# Reading a nanobody's interface with a frog ShKT domain-containing protein

The surface this nanobody covers has a core of aromatic side chains, bordered by acidic residues on helices and the exposed edge of a strand. Off to one side, another helix presents an isoleucine and a lysine. It belongs to a ShKT domain-containing protein from Anura, the frogs and toads. All structures and outcomes here are computed, and none has been tested at the bench.

Target sequence: MRLYRSIGGRPVDIKQENIKKMKTVSFSALSTKNKKIQDIIVNTHNILRSSVDPPATNMLKMHWNKEAAKTAEKWAKLCLQNHSPKEIRVTSKFRCGENLYFSTFKTAWEDVINAFFSEREDFVYGKGGKRPGLEIGHYTQLMWYRTHQIGCYVHKCPQSLYRYSYVCHYCPAGNTGNLKVPYKAGLRCADCRGSCDKGLCSKYSAACESVDKHKCMCKANSCPYQDKFKNCEEFNVDGACAKDKALKYDCPATCLCTNKQIK

Starting nanobody: QVQLQESGGGLVQPGGSLRLSCTASESTSRILFWGWYRQISGKERELVARIRTIGDITDYSDSVKGRFTITRDNTKNTVYLQMNSLKRGDTAVYYCNADLFRGSFVGDIWGQGTQVTVSS

Co-folded model of the target and the binder:
Amino acid sequence: MRLYRSIGGRPVDIKQENIKKMKTVSFSALSTKNKKIQDIIVNTHNILRSSVDPPATNMLKMHWNKEAAKTAEKWAKLCLQNHSPKEIRVTSKFRCGENLYFSTFKTAWEDVINAFFSEREDFVYGKGGKRPGLEIGHYTQLMWYRTHQIGCYVHKCPQSLYRYSYVCHYCPAGNTGNLKVPYKAGLRCADCRGSCDKGLCSKYSAACESVDKHKCMCKANSCPYQDKFKNCEEFNVDGACAKDKALKYDCPATCLCTNKQIK
Amino acid sequence: QVQLQESGGGLVQPGGSLRLSCTASESTSRILFWGWYRQISGKERELVARIRTIGDITDYSDSVKGRFTITRDNTKNTVYLQMNSLKRGDTAVYYCNADLFRGSFVGDIWGQGTQVTVSS
């Protein structure tokens, strides 16, 4: 299929994309089925998250998630080159957020993730965008404190000028609240002392001391569940989570995760 | 609408030097790749030198390594190409190019080109 420019334009010769080729990368070398590529994606995210300014007290460490990679794959293969419906980026445990990158040329995954990060120049912690209308959503998803699972896919869409579609799914979804505050500012790992891994929360440990001095049971810092509604905490009164099956189903993070887990 | 404005082309003798400049009309924070391509008459446009903005990593074509140096100055929204030890084979139209990330798309921005002629 030929690609069109604006009204009145002629089809653009797809061979023009070769002018800007990345010399070091074949398309197959970008495949996220490759463990080395998965590690590049995860490590690049974690480096950027650990060095965020101002520092984060509660930034969770990300890990690769095969289900998220599968939802990203399914969307990328449709070559629609817009955001997926929220309903299709769901894993067994989470609803997921999405960052997108569409290019005419092959791009190394480090550069894709750094493109998401580049919106930082338009972001001011506590304020959001420096001016109204600036795009910051790729950055705020990348820095979303409670997101701890990631899966990505890249697909070649031969019928598009933007032939290379990169899709990343972030679980649990970020950007689900105050985008001005994607994480809690303060001393690195202040909310996860003892479970700090190079500036990132890997496990929750700070509250072990107050419960049982003979048995300090440090739960994972991440809540494995996600509430379906923003106001779930308002309904968890007088033991409602134990009594109400619908509340537990609709508000599983509120009901099943401790106040000491990063939700 | 980021625009690129080139300057510094001209006529030079073999062994001589030129410095090309390319100024962006707006902030360069969203530029992922920024650099120079050239078109030798009768040939396809080819990469000369490029900065990958992550880590300011430079990349040069083999034909210019050791002779050309790319640098940038973010305070002036400008990228420079210092061309030393010029050869007749360097005669070409030199184009500034930037890859801009906006709206999830990476879009190409090209300057108008500046002629470099190496002759004696």

Numbering runs sequentially along each chain and follows no antibody scheme. Every change is made in the nanobody, and each variant is compared with the parent sequence, the best design up to that point.

## Phe101 to Ile and Phe105 to Asn

In CDR3, Phe101 nestles among target Tyr101, Ala115, Phe116 and His138, while Phe105 lies against target Phe102 and Tyr162. How does replacing them with Ile and Asn look for binding?

Very poor: predicted binding deteriorates sharply. No reliable pose emerges. Removing both rings probably costs too much nonpolar contact, though their shares can't be separated.

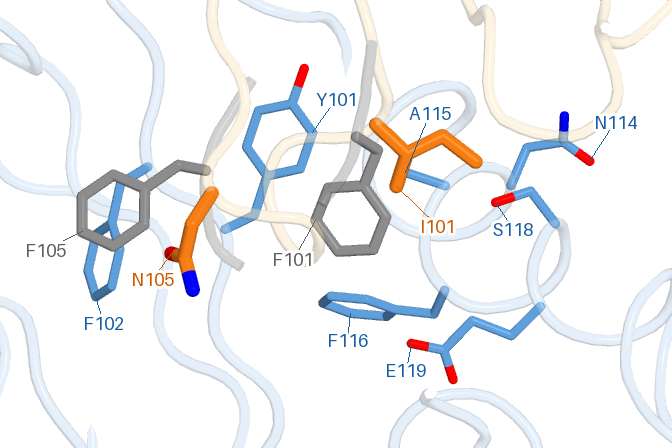
Phe101 to Ile and Phe105 to Asn, overlaid on the parent's pose near target Tyr101, Phe102 and Phe116, with old side chains gray, new ones orange and target residues blue. Only one of the repeated predictions is pictured each time, with dashes for its possible hydrogen bonds; the description keeps to bonds found in a majority of the models.

## Asp99 to Pro and Phe105 to Leu

CDR3's Asp99 forms a salt bridge with target Lys20 and touches target Phe105. The nanobody's own Phe105 meets target Phe102 and Tyr162. What's the verdict on Pro and Leu here?

Strongly unfavorable: predicted binding is much weaker. The complex can't be modelled with confidence. Proline removes a charge and constrains the backbone, while leucine lacks a flat aromatic face, and either could matter.

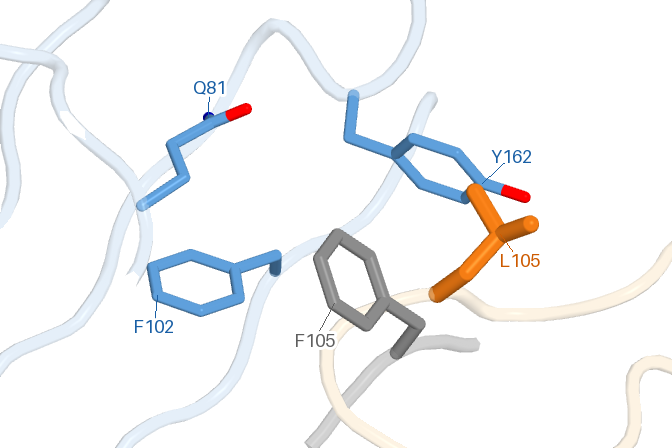
Phe105 to Leu, overlaid on the parent's pose beside target Gln81, Phe102 and Tyr162.

## Ile54 to Thr and Gly103 to Ser

Ile54 in CDR2 rests on target Asn114, and the backbone of Gly103 in CDR3 hydrogen-bonds to target Glu135. Should the variant with Thr and Ser be a priority to make?

No, predicted binding falls steeply. There is no dependable pose to inspect. Threonine offers less nonpolar surface and serine allows fewer backbone shapes than glycine, but the cause remains open.

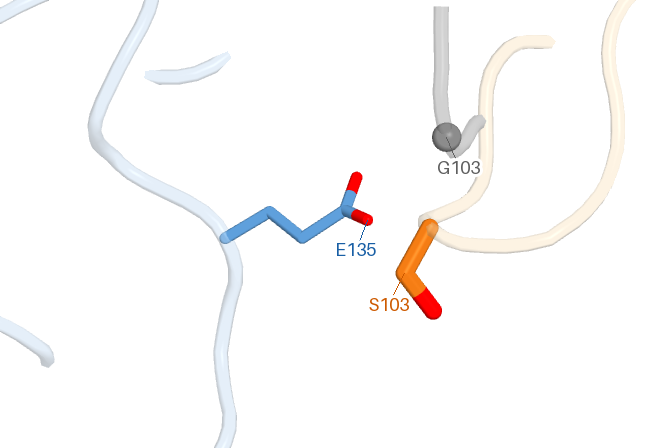
Gly103 to Ser, overlaid on the parent's pose next to target Glu135.

## Phe33 to His and Val106 to Thr

Phe33 in CDR1 contacts target Phe105 and Asp111. Val106 in CDR3 touches target Tyr101, Ser103 and Phe105, and its backbone pairs with target Phe102. With His and Thr, is binding expected to hold, grow or weaken?

It is likely to weaken. The pose moves, and His33 only grazes target Asp111. Thr106 keeps the backbone pairing and adds hydrogen bonds to target Tyr101 and Thr104, but nanobody Asn97 loses its bond to target Lys20. The new polar contacts may be poor compensation for nonpolar cover over target Phe105.

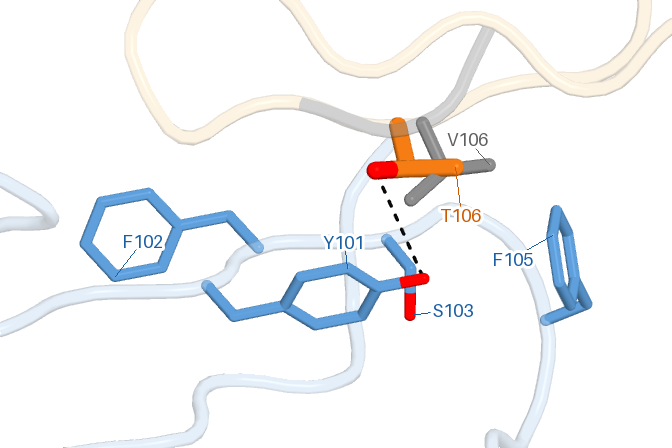
Val106 to Thr, beside target Tyr101, Phe102, Ser103 and Phe105.

## Ile54 to Leu and Gly107 to Leu

Ile54 touches target Asn114, while Gly107 in CDR3 has no consistent partner. How does leucine at both positions look?

Promising: predicted binding improves. Leu54 spreads across target Glu110, Asp111 and Asn114, and Leu107 brushes target Tyr162, although framework Arg45 loses touch with target Ile19. Leucine branches farther from the backbone than isoleucine, which may help it reach along the helix. Neither change is tested alone, and both enter the parent sequence.

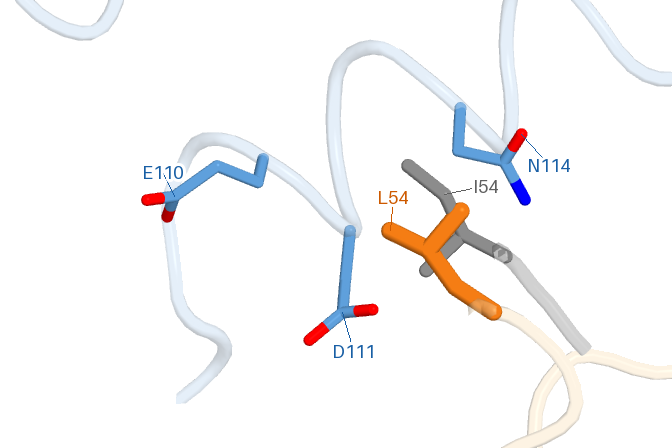
Ile54 to Leu, alongside target Glu110, Asp111 and Asn114.

## Phe33 to Leu and Ser104 to Pro

Phe33 contacts target Phe105 and Asp111. Ser104 in CDR3 sits against target Leu100 and Phe102, hydrogen-bonding to the Phe102 backbone and to target His138. What's the verdict on Leu and Pro?

Strongly unfavorable, with far weaker predicted binding. The nanobody shifts, and Leu33 finds no lasting contact. Pro104 keeps the strand contacts but has no hydroxyl for target His138, and neighboring Gly103 loses its bond to target Glu135. The missing ring and the stiffer loop may both contribute.

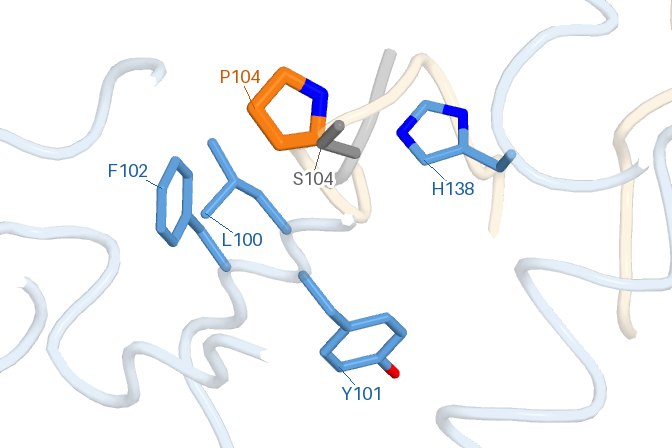
Ser104 to Pro, among target Leu100, Tyr101, Phe102 and His138.

## Asp56 to Gly and Leu100 to Tyr

Neither Asp56 in CDR2 nor Leu100 in CDR3 touches the target consistently. Does the variant with Gly and Tyr deserve priority?

Yes, predicted binding rises. The new residues make no lasting contact either, so direct interactions don't explain it. Elsewhere, nanobody Arg30 gains a salt bridge to target Glu119 and leaves target Ser118, while some contact with target Asp111 is lost. Altered loop shape, or less negative charge near an acidic surface, might be responsible. Both changes join the parent sequence.

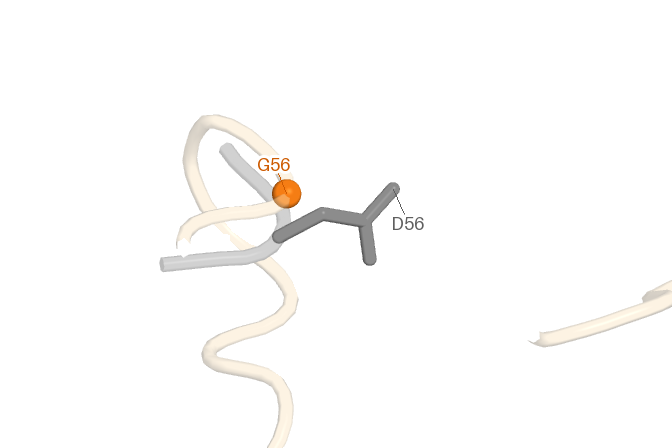
Asp56 to Gly, with no target residue near enough to be drawn.

## Thr53 to Ser and Leu107 to Gly

Thr53 in CDR2 has no regular target contact, and Leu107 now leans on target Ile7. Would Ser and Gly be expected to keep, gain or lose binding?

They are likely to lose binding. Neither new residue holds a contact, though nanobody Phe33 and Arg52 settle against target Asp111 again. Giving up the nonpolar contact with target Ile7 is a plausible cause, but Ser53 could also affect its loop.

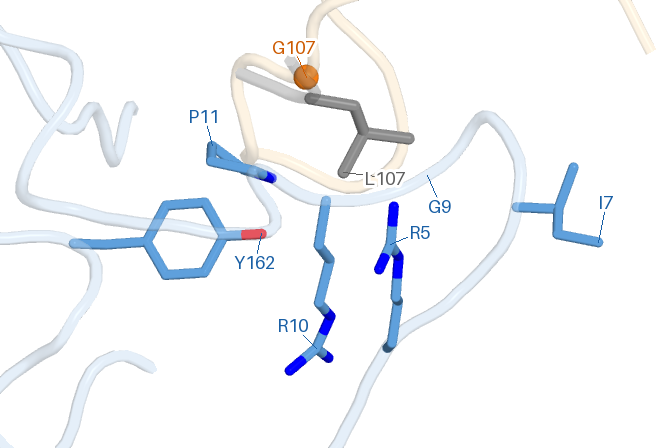
Leu107 to Gly, near target Ile7, Arg10 and Tyr162.

## Phe101 to Gly and Leu107 to Lys

Phe101 occupies the site lined by target Tyr101, Ala115, Phe116 and His138, and Leu107 touches target Ile7. How do Gly and Lys look?

Very poor: modelled binding drops sharply. Gly101 has no stable contact, and Lys107 lies against target Tyr162. The pose shifts, giving nanobody Arg50 a salt bridge to target Asp111 but parting Ser29 and Arg30 from target Glu121 and Glu119. Emptying the aromatic site probably does much of the harm, although lysine may add to it.

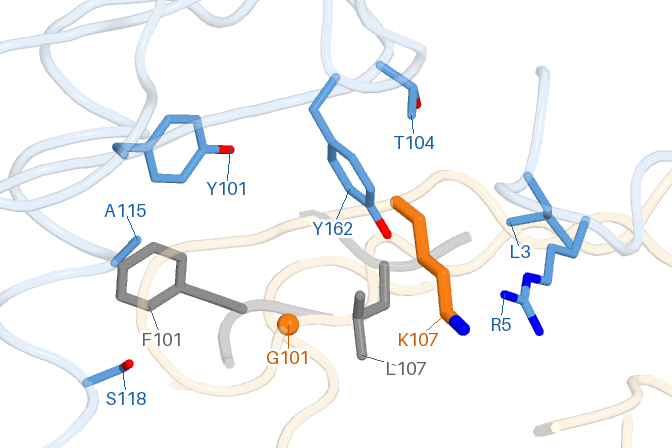
Phe101 to Gly and Leu107 to Lys, with target Tyr101, Ala115 and Tyr162 nearby.

## Leu107 to Trp and Asp108 to Arg

Next to Leu107 and its contact with target Ile7, Asp108 touches target Gln16 and forms a salt bridge with target Lys20. What's the verdict on Trp and Arg?

Unfavorable: predicted binding is weaker. In a shifted pose, Trp107 just skims target Tyr162, while Arg108 hydrogen-bonds to target Gln16 and meets target Phe105. The salt bridge is gone, and nanobody Tyr37 and Asn97 also let go of target Lys20. A positive charge probably suits that lysine's surroundings poorly.

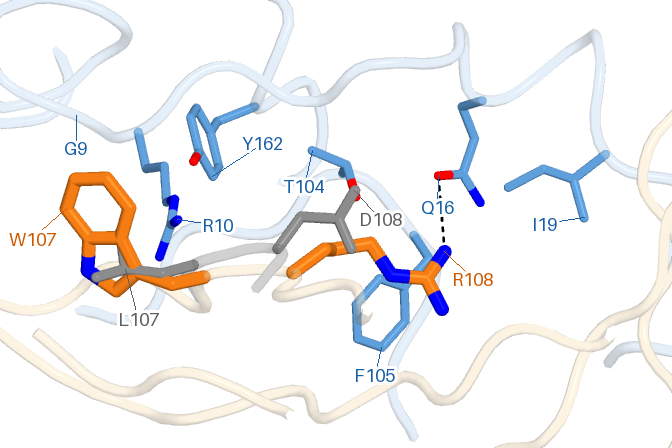
Leu107 to Trp and Asp108 to Arg, near target Gln16, Phe105 and Tyr162.

## Asp99 to Phe and Gly103 to Ser

Asp99 pairs with target Lys20 and touches target Phe105, while Gly103 bonds through its backbone to target Glu135. Should Phe and Ser be prioritized?

No, predicted binding falls. Ser103 keeps the backbone bond and adds another hydrogen bond to target Glu135, so serine can fit here. Phe99 still meets target Phe105 but cannot form a salt bridge, and nanobody Tyr37 and Asn97 lose target Lys20 too. Unravelling that cluster seems the likelier cost.

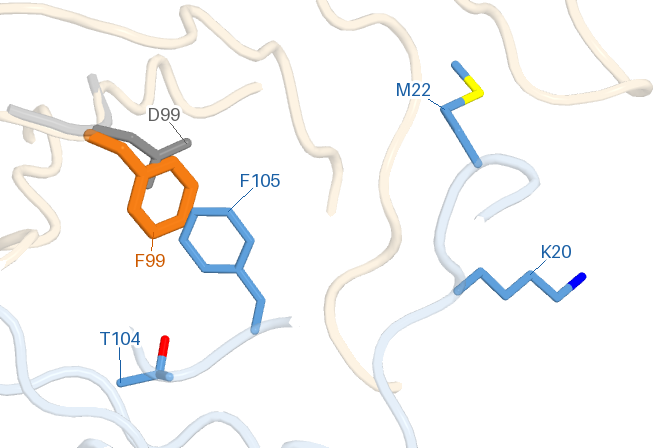
Asp99 to Phe, beside target Lys20, Met22 and Phe105.

## Phe33 to Ser and Asp59 to Ser

Phe33 rests on target Phe105, and Asp59 in CDR2 makes only glancing contact with target Lys23. With serine at both, is binding expected to hold, grow or weaken?

It is likely to weaken. Ser59 touches target Met22, but Ser33 has no dependable partner. Like His and Leu at position 33, it loses target Phe105, suggesting that the phenyl ring matters, though each came with a second change.

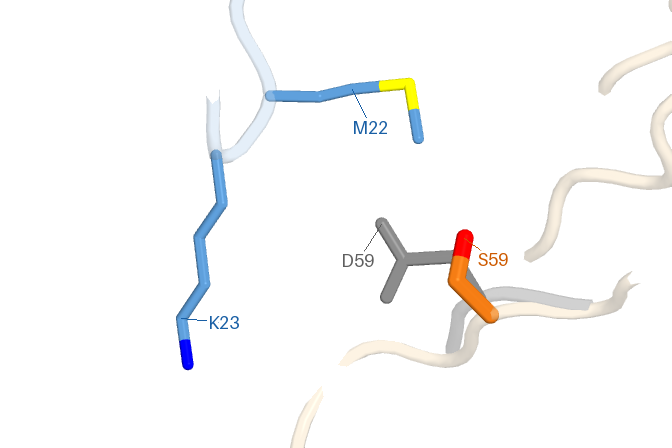
Asp59 to Ser, near target Met22 and Lys23.

## Asp108 to Trp and Ile109 to Phe

Asp108 contacts target Gln16 and Lys20, and Ile109, at the end of CDR3, lightly touches target Ile7. How do Trp and Phe look?

Very poor: predicted binding deteriorates greatly. Trp108 stays against target Gln16 without the salt bridge, and Phe109 only brushes target Arg10. Farther away, nanobody Leu32 loses target Tyr101, and Leu54 loses target Glu110 and Asp111. The added bulk may disturb how the nanobody sits, compounding the lost charge.

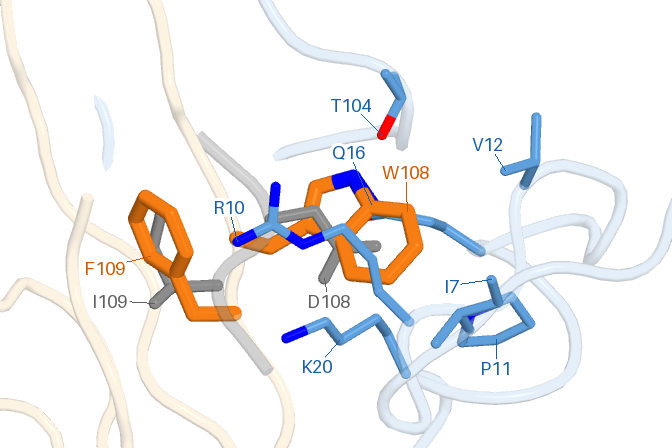
Asp108 to Trp and Ile109 to Phe, near target Arg10, Gln16 and Lys20.

## Asp59 to Leu and Phe101 to Trp

Asp59 grazes target Lys23, and Phe101 sits among target Tyr101, Ala115, Phe116 and His138. What's the verdict on Leu and Trp?

Unfavorable: predicted binding weakens. Leu59 meets target Met22. Trp101 keeps the old contacts and adds hydrogen bonds to target Glu119 and the backbone of target Ala115, while nanobody Ser104 loses its bond to the target Leu100 backbone. These contacts don't readily explain the decline. The larger ring may nudge the loop, or losing Asp59 may matter.

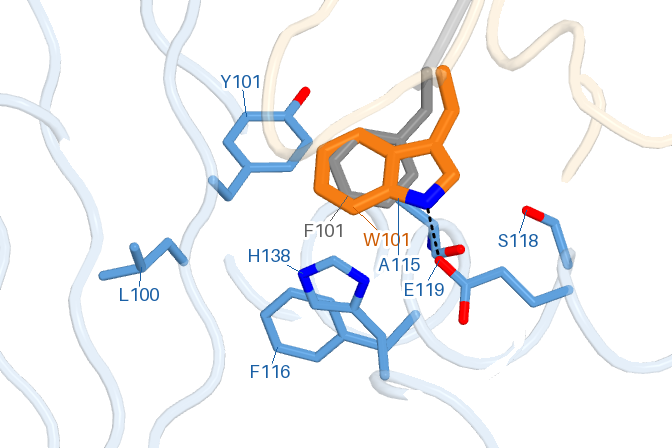
Phe101 to Trp, among target Tyr101, Ala115, Phe116, Glu119 and His138.

## Phe105 to Asp and Asp108 to Glu

Nanobody Phe105 lies against target Phe102 and Tyr162, while Asp108 touches target Gln16 and pairs with target Lys20. Is the variant with Asp and Glu worth prioritizing?

No, predicted binding falls steeply. No trustworthy pose is found. Glu108 preserves the negative charge, so placing a carboxylate against the target's aromatic rings at nanobody position 105 is the stronger suspect, though the longer glutamate may also fit badly.

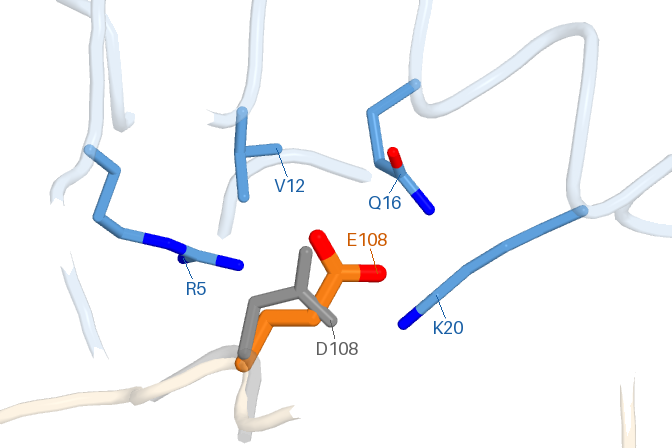
Asp108 to Glu, overlaid on the parent's pose near target Gln16 and Lys20.

## The resulting design

The best design carries Ile54 to Leu, Asp56 to Gly, Leu100 to Tyr and Gly107 to Leu. It is predicted to bind far better than the starting nanobody, with a confidently modelled interface.

Final nanobody: QVQLQESGGGLVQPGGSLRLSCTASESTSRILFWGWYRQISGKERELVARIRTLGGITDYSDSVKGRFTITRDNTKNTVYLQMNSLKRGDTAVYYCNADYFRGSFVLDIWGQGTQVTVSS

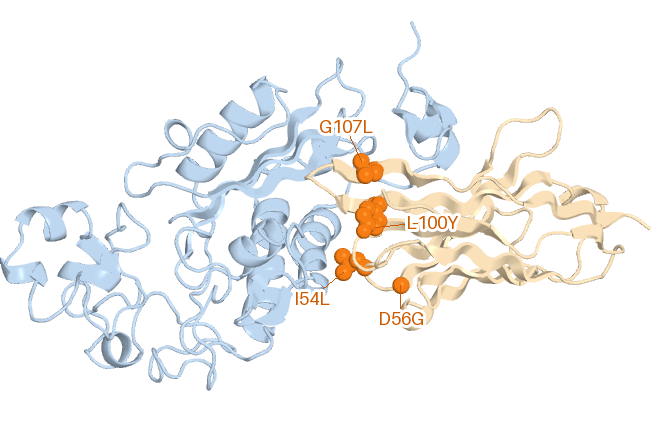
The whole final complex, with the target pale blue, the nanobody pale orange and side chains that differ from the start as orange spheres.

## What this target wants

Since the changes came in pairs, preferences at single positions are inferences. The predictions favor phenylalanine at nanobody positions 33, 101 and 105, facing target Phe105, the site around target Tyr101, and target Phe102 and Tyr162, respectively. Nanobody Ser104 and Val106 hold CDR3 along the target's strand, and Gly103 links it to target Glu135.

Around that core, they favor complementary charges. Nanobody Asp99 and Asp108 pair with target Lys20, supported by Tyr37 and Asn97. Nanobody Arg30 meets target Glu119, Asp122 and Glu135, and Arg52 meets target Asp111.

The predicted gains come at the margins, with leucines at nanobody positions 54 and 107, and with Gly56 and Tyr100 just outside the contact surface. The predictions argue against replacing the core phenylalanines, putting proline at 99 or 104, or trading the acids beside target Lys20 for bulky or positive side chains, even when the replacement brings a new hydrogen bond.